The binder, an antibody Fv, covers a patch of a STAS domain-containing protein from Dactylosporangium that takes in a helix face, the loops and strand beside it, and the C-terminal tail. All structures and binding effects described here come from computational prediction, and none has been measured.

Target sequence: MGSDLTADREVTRGGPGPVRVTVRLRGLVDLGTQPILERALDEALAVRDVGEIEVDLSGLTLLDSTGIATILHAYRRGATRHIRVRAHGSTGMVHRVLDITGVLAVLTAED

Starting Fv: VH: EVQLEESGGGLVTPGGSLRLSCAASGYSIRVHPMSWVRQTPEKRLEWVAFIFPVDGDTSYPDTVKGRFTISRDDAKNTLYLQMSSLQSEDTAMYYCTRHRELGGDYWGRGTTLTVSS VL: QAVVTQESALTTSPGETVTLTCRSSTGAITTSHGINWVQEKPDHLFTGLIGATNYRSAGVPVRFSGSLIGGKAALTITGAQTEDEAIYFCALQSEDILVFGGGTKLTVL

Predicted structure:
Amino acid sequence: MGSDLTADREVTRGGPGPVRVTVRLRGLVDLGTQPILERALDEALAVRDVGEIEVDLSGLTLLDSTGIATILHAYRRGATRHIRVRAHGSTGMVHRVLDITGVLAVLTAED
Amino acid sequence: EVQLEESGGGLVTPGGSLRLSCAASGYSIRVHPMSWVRQTPEKRLEWVAFIFPVDGDTSYPDTVKGRFTISRDDAKNTLYLQMSSLQSEDTAMYYCTRHRELGGDYWGRGTTLTVSS
Amino acid sequence: QAVVTQESALTTSPGETVTLTCRSSTGAITTSHGINWVQEKPDHLFTGLIGATNYRSAGVPVRFSGSLIGGKAALTITGAQTEDEAIYFCALQSEDILVFGGGTKLTVL
């Protein structure tokens, strides 16, 4: 089986709000694909003037503990720079794991 | 409405220990980063501790690393700063802050620590 | 260690536009830094105005704005009001380090 994760980035500029980077994930995140996720988040944090990073989880069928840790690491790096890292669109088991771990509440918290 | 209220300050001799508390209301402290900042008698502001949600990872400047510990009690919605090996340069007004991911931070009213022989 | 420098004092009048600046000893402030602006009023009343260089907090009057100008961070008050008389601190955030400037006392006559 080949690589089972894709990450696509979209940068939105020019609104009244902050510069937003959306990272759209399709497939699964596990130990083997974690580097793809990590790179996508590192690149999002490096976008000039970024104020929000939104991780679209709607295309994921699996997010394991290494994927959760990778997203939380990006959240912490963003928080020290006042960059909001949020996630949305989780379904099924991905949603349940995020909910049980308490990570969902952090990534959906209102400022 | 977010509100932060510090307490536990007082007079301590050099080498002593003290724990500050910060009662938070209007939100859950478990889902937002928080910090302690102090204002010295010279009116300088200095960051002294940071704590992240979920895993509770922490960060400190070298000036207090090893002597200060930030922690939280999610059930009481309360942030703490445990201070030990206190020195005269730790004399300050101590503020807890809730870090905002966009916009400026929320601040409490502060509590005073005086370290004097 | 970085030293963050601000004007010690500025004077303005109601209705005027005033700009406060914040400079780092280690070089130009860029978008890789987070810049916070905090207002201190008597009696130790701190209000966070701006985070991430230019994001104004909900409830902060629109006359306050943040920006980067020529390698410095700037807080601009467009149409200053008498209640804006206060001390303004900038804080430079870079990775794990947060450093405050010495504060600018703004007088509105």

Binder residues are marked HC (heavy chain) or LC (light chain), and residues without a chain label belong to the target. Numbering is sequential along each chain and follows no antibody scheme. Each round is compared with the parent sequence, the best design up to that point.

## Round 1: HC 31 and 52

Replacing V with A at HC position 31 and F with I at HC position 52 is predicted to diminish binding sharply. In the parent, HC V31 in CDR-H1 rests against target A105, V106 and A109, while HC F52 in CDR-H2 lies over R76 and T80. The variant cannot be placed reliably on the target. Both replacements shrink a nonpolar side chain, which may explain the loss, but their shares cannot be separated.

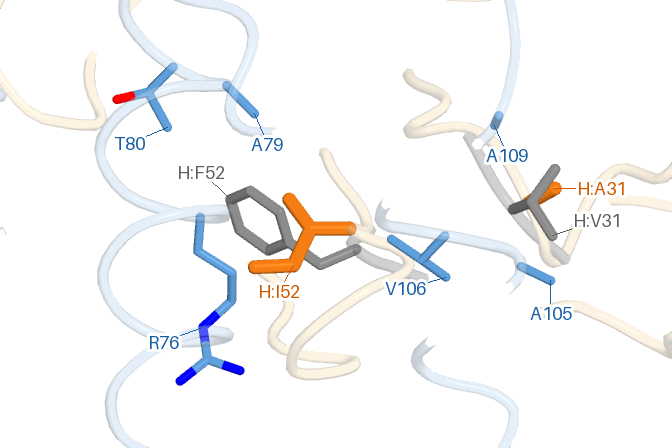
HC V to A at 31 and F to I at 52, overlaid on the parent pose near R76, T80 and V106, with old side chains gray, new ones orange and target residues blue. Each close-up shows one of several predicted models, with close polar atoms joined by dashes; only those that persist from model to model count as bonds in the text.

## Round 2: HC 52 and 55

With F to L at HC position 52 and D to K at HC position 55, predicted affinity decreases steeply. No dependable pose emerges. Leucine removes the flat ring that covers R76 and T80, and lysine puts a positive charge where HC D55 forms a salt bridge with R76. Either could be responsible, and the parent is kept.

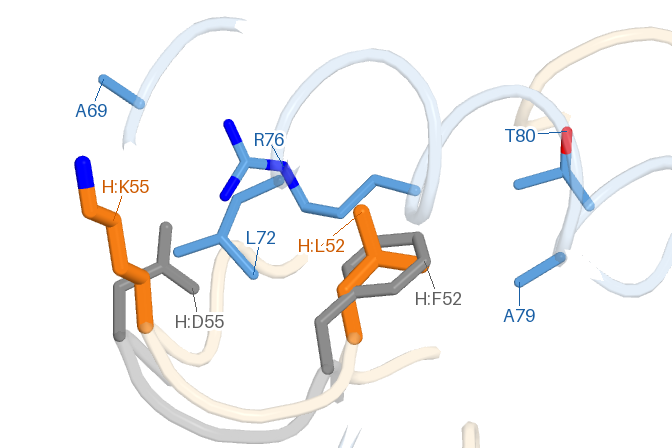
HC F to L at 52 and D to K at 55, overlaid on the parent pose beside L72, R76 and T80.

## Round 3: LC 55

Y to E at LC position 55 is expected to reduce affinity greatly. The tyrosine, in CDR-L2, leans on target loop residues P18 and G51, whereas the variant has no trustworthy binding geometry. Glutamate is probably a poor partner for a proline ring, and it brings negative charge toward the acidic D49.

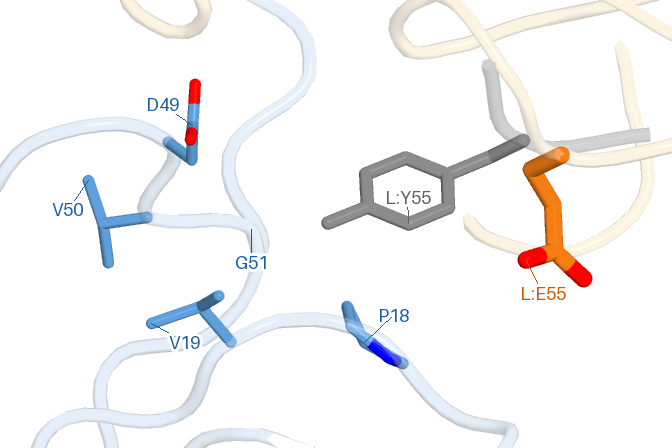
LC Y to E at 55, overlaid on the parent pose near target P18, D49 and G51.

## Round 4: LC 55

Y to F at LC position 55 leaves predicted affinity about level. Phenylalanine keeps the contact with P18 and gives up the one with target G51, while HC H99 settles against A79. The tyrosine hydroxyl therefore seems dispensable. The starting design remains the parent.

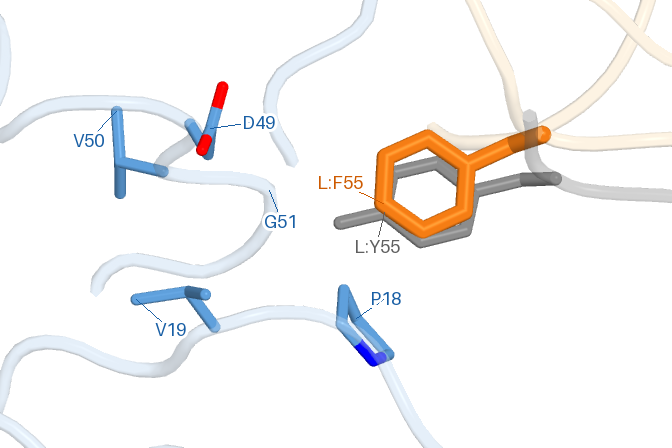
LC Y to F at 55 with target P18, D49 and G51.

## Round 5: LC 93

The variant with Q to G at LC position 93 ranks higher. This CDR-L3 glutamine presses against T80, which glycine only grazes. The gains appear in CDR-H3: HC R98 hydrogen-bonds to the D111 backbone, HC H99 meets A79, and HC E101 forms a salt bridge with R86. Removing the side chain may give the neighboring loop room to seat itself. This variant becomes the parent sequence.

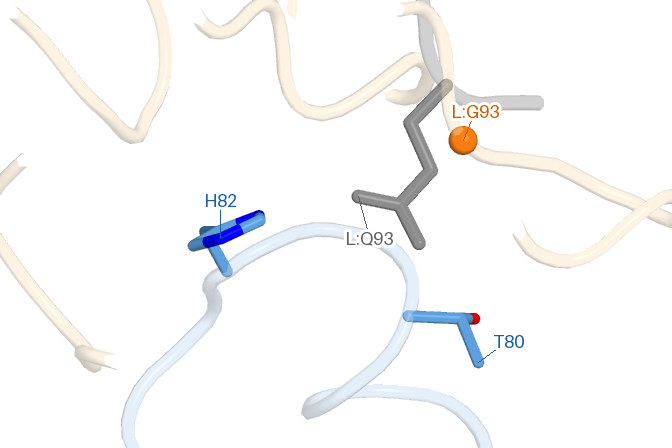
LC Q to G at 93 next to T80 and H82.

## Round 6: HC 99 and LC 55

Together, H to R at HC position 99 and Y to R at LC position 55 are predicted to boost binding. In CDR-H3, HC H99 touches A79 and H82 and hydrogen-bonds to the A79 backbone. Arginine stays against H82 but bonds to the T80 backbone instead, plausibly because its long, donor-rich side chain suits the carbonyls exposed at a helix end. LC R55 retains the P18 contact.

Elsewhere, HC R100 comes to rest against D111 and LC E95 against R77, while the bridge from HC E101 to R86 disappears. Neither replacement is tested alone, and both are carried forward.

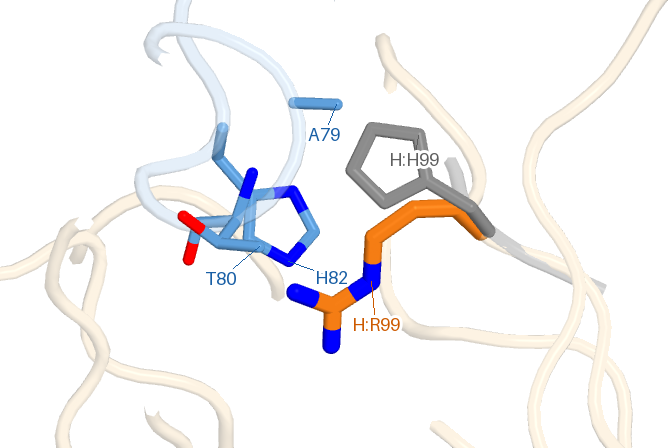
HC H to R at 99 with A79, T80 and H82.

## Round 7: HC 99

Predicted affinity decreases drastically with R to N at HC position 99. The arginine bonds to the T80 backbone and lies along H82, but with asparagine the complex cannot be modelled with confidence. Asparagine has neither the reach of arginine nor the ring of histidine, so it may be too small to do both jobs. Arginine stays.

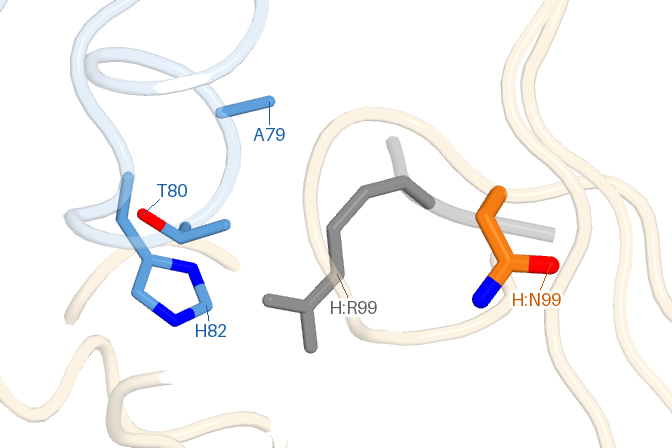
HC R to N at 99 beside A79, T80 and H82.

## Round 8: LC 51

G to S at LC position 51, a framework site, ranks lower. Glycine hardly reaches H82, whereas serine makes direct contact. New hydrogen bonds link HC R99 to the A79 backbone, HC D105 to H82 and LC R55 to the H82 backbone. However, LC A52 leaves H82, and HC R98 and HC R100 lose their respective backbone bond and packing with D111. The weakened hold on the tail may outweigh the additions, and the replacement is dropped.

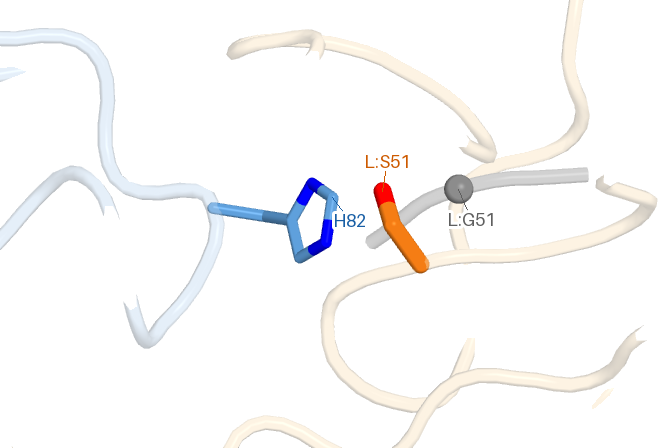
LC G to S at 51 next to H82.

## Round 9: HC 101

E to M at HC position 101 is expected to enhance affinity. The CDR-H3 glutamate lies against R84 and D111, uncomfortably near the negative charge of the latter. Methionine spreads over Y75, A79, I83 and R84, keeps the backbone hydrogen bond to D111 and adds one to H82. The likely benefit is that a flexible nonpolar chain both relieves the repulsion and fills a largely hydrophobic patch.

HC R99 also bonds to the A79 backbone and HC L102 reaches E52, though HC R98 loses its salt bridge with D111. The methionine joins the parent sequence.

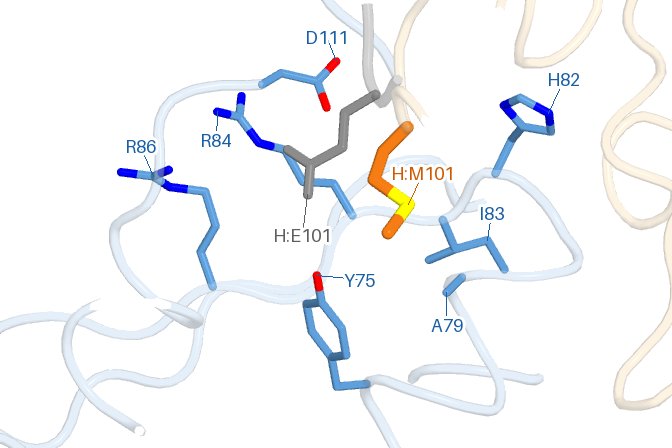
HC E to M at 101 among Y75, A79, I83, R84 and D111.

## Round 10: LC 32

S to D at LC position 32 makes no clear difference to predicted binding. This CDR-L1 residue hydrogen-bonds to R81 through its backbone either way, and aspartate adds a salt bridge to the same arginine. A surface ion pair may barely repay the cost of shedding water. The parent is unchanged.

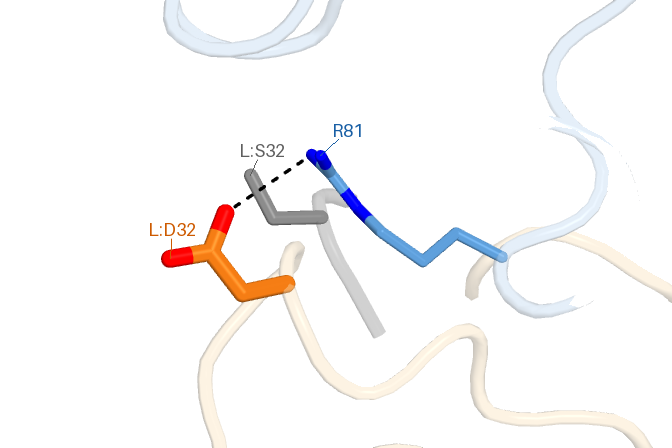
LC S to D at 32 facing R81.

## Round 11: HC 98

Replacing R with P at HC position 98 is expected to reduce affinity severely. The arginine, at the base of CDR-H3, hydrogen-bonds to the D111 backbone, while proline makes no lasting target contact. HC H32 also slips off D111, HC M101 off Y75 and HC L102 off E52. These scattered losses suggest that proline distorts the loop as well as removing a donor.

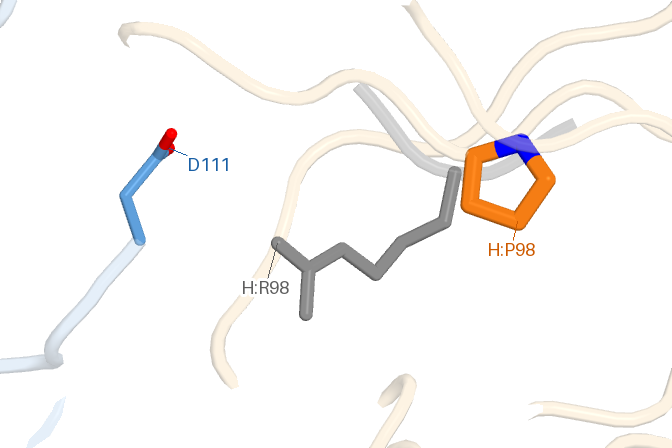
HC R to P at 98 near D111.

## Round 12: LC 95

Predicted affinity holds steady after E to A at LC position 95. This CDR-L3 residue hydrogen-bonds to T80 through its main chain, which alanine can do equally well. The acidic side chain appears to add little, and the parent keeps its glutamate.

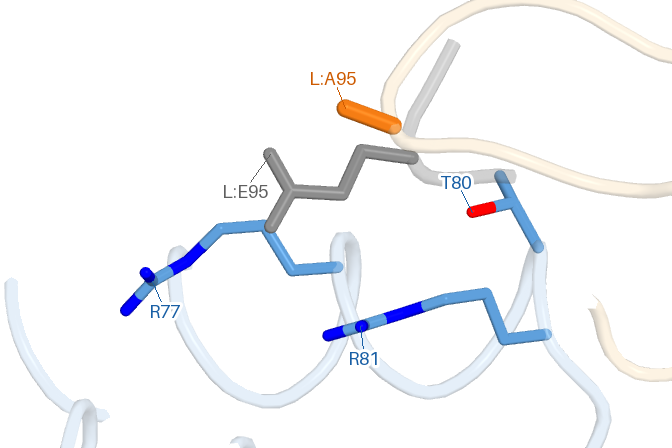
LC E to A at 95 with R77, T80 and R81.

## Round 13: HC 103 and LC 32

Predicted affinity increases when G to S at HC position 103 is combined with S to D at LC position 32. The aspartate again bridges to R81. Position 103, in CDR-H3, only skims H82 and D111 as either glycine or serine. Since the aspartate alone is neutral on the same parent in round 10, the gain seems to need the serine, by itself or in combination. The contacts do not show why, although serine could stiffen the loop. Both replacements enter the parent sequence.

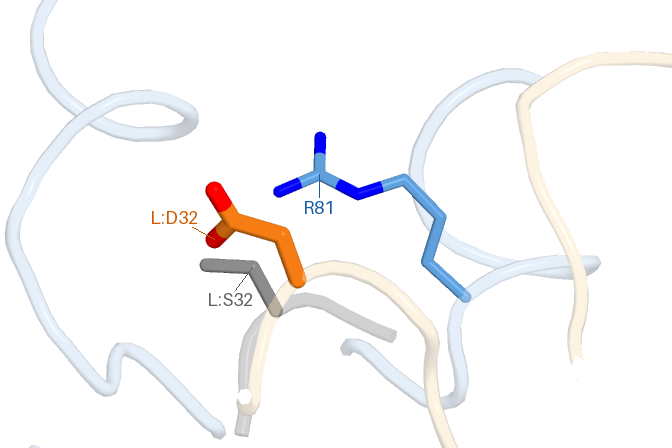
LC S to D at 32, one of this round's replacements, beside R81.

## Round 14: LC 32 and 51

The pairing of D to G at LC position 32 with G to A at LC position 51 ranks alongside the parent. LC G32 loses the salt bridge to R81 but preserves the backbone bond. LC A51 takes up contact with H82 as LC A52 lets go, and the contacts of HC H32 with D111 and LC R55 with the G17 backbone lapse. The result is consistent with a dispensable R81 bridge, though opposing effects could cancel. Neither replacement is kept.

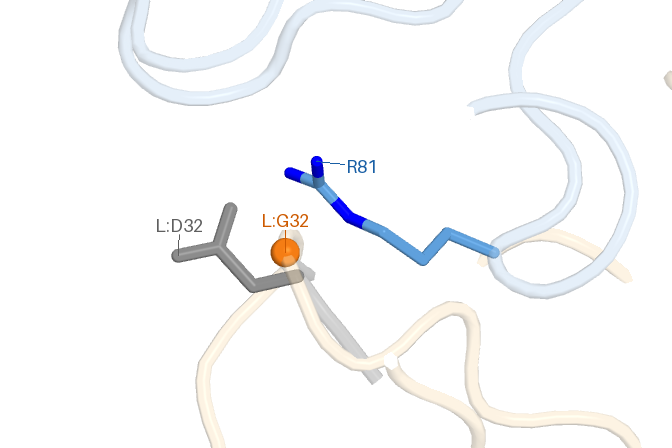
LC D to G at 32 next to R81.

## Round 15: HC 30 and 32

R to S at HC position 30 plus H to Y at HC position 32 has little effect on predicted binding. In CDR-H1, HC R30 merely brushes G102, A105 and V106, and serine brushes only V106. Tyrosine maintains the histidine's hydrogen bond to the E110 backbone but leans on A109 instead of D111, while HC V31 loses A109. This looks like an even exchange, and the parent stands.

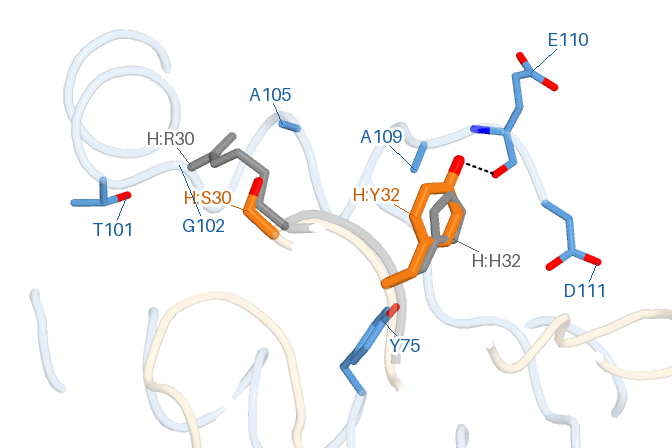
HC R to S at 30 and H to Y at 32 near A105, A109, E110 and D111.

## Round 16: HC 98 and LC 94

R to S at HC position 98 with S to N at LC position 94 is predicted to diminish binding. HC S98 does not sustain the bond to the D111 backbone, whereas LC N94 in CDR-L3 keeps its main-chain bond to T80. HC H32, HC F52 and HC M101 lose contact with D111, T80 and I83, respectively. Given round 11, the missing arginine is the likelier cause, but this pair does not isolate it.

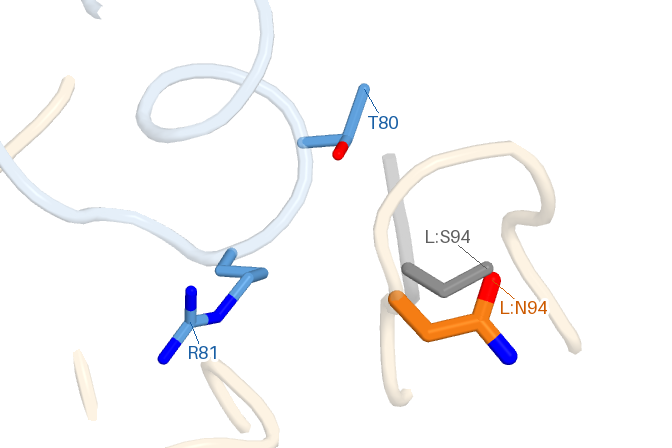
LC S to N at 94 with T80 and R81.

## The resulting design

The best design overall comes from round 13 and ranks far higher than the start, with a confidently predicted interface. It carries H to R at 99, E to M at 101 and G to S at 103 in the HC, and S to D at 32, Y to R at 55 and Q to G at 93 in the LC.

Final Fv: VH: EVQLEESGGGLVTPGGSLRLSCAASGYSIRVHPMSWVRQTPEKRLEWVAFIFPVDGDTSYPDTVKGRFTISRDDAKNTLYLQMSSLQSEDTAMYYCTRRRMLSGDYWGRGTTLTVSS VL: QAVVTQESALTTSPGETVTLTCRSSTGAITTDHGINWVQEKPDHLFTGLIGATNRRSAGVPVRFSGSLIGGKAALTITGAQTEDEAIYFCALGSEDILVFGGGTKLTVL

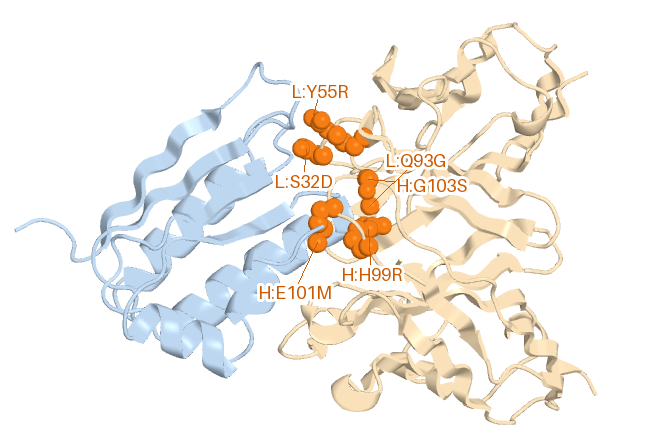
The final complex, with the target in pale blue, the binder in pale orange and side chains that differ from the start as orange spheres.

## What the target wants

The predictions favor CDR-H3 as the core of the interface. That means arginine at HC 98 for the D111 backbone, arginine at HC 99 for the helix end and H82, and nonpolar methionine at HC 101 for Y75, A79 and I83. Glycine at LC 93 and, less certainly, serine at HC 103 seem to help indirectly.

Around this core, the models support keeping HC V31 against V106, the HC F52 ring over R76 and T80, and acidic CDR-H2 residues near R76, although none is tested singly. LC 55 accepts an aromatic ring or arginine against P18. At LC 32 and LC 95, backbone hydrogen bonds persist across replacements and side-chain charge appears optional.

The predictions argue against glutamate at LC 55 or HC 101, asparagine at HC 99, serine at LC 51, and giving up the arginine at HC 98, especially for proline.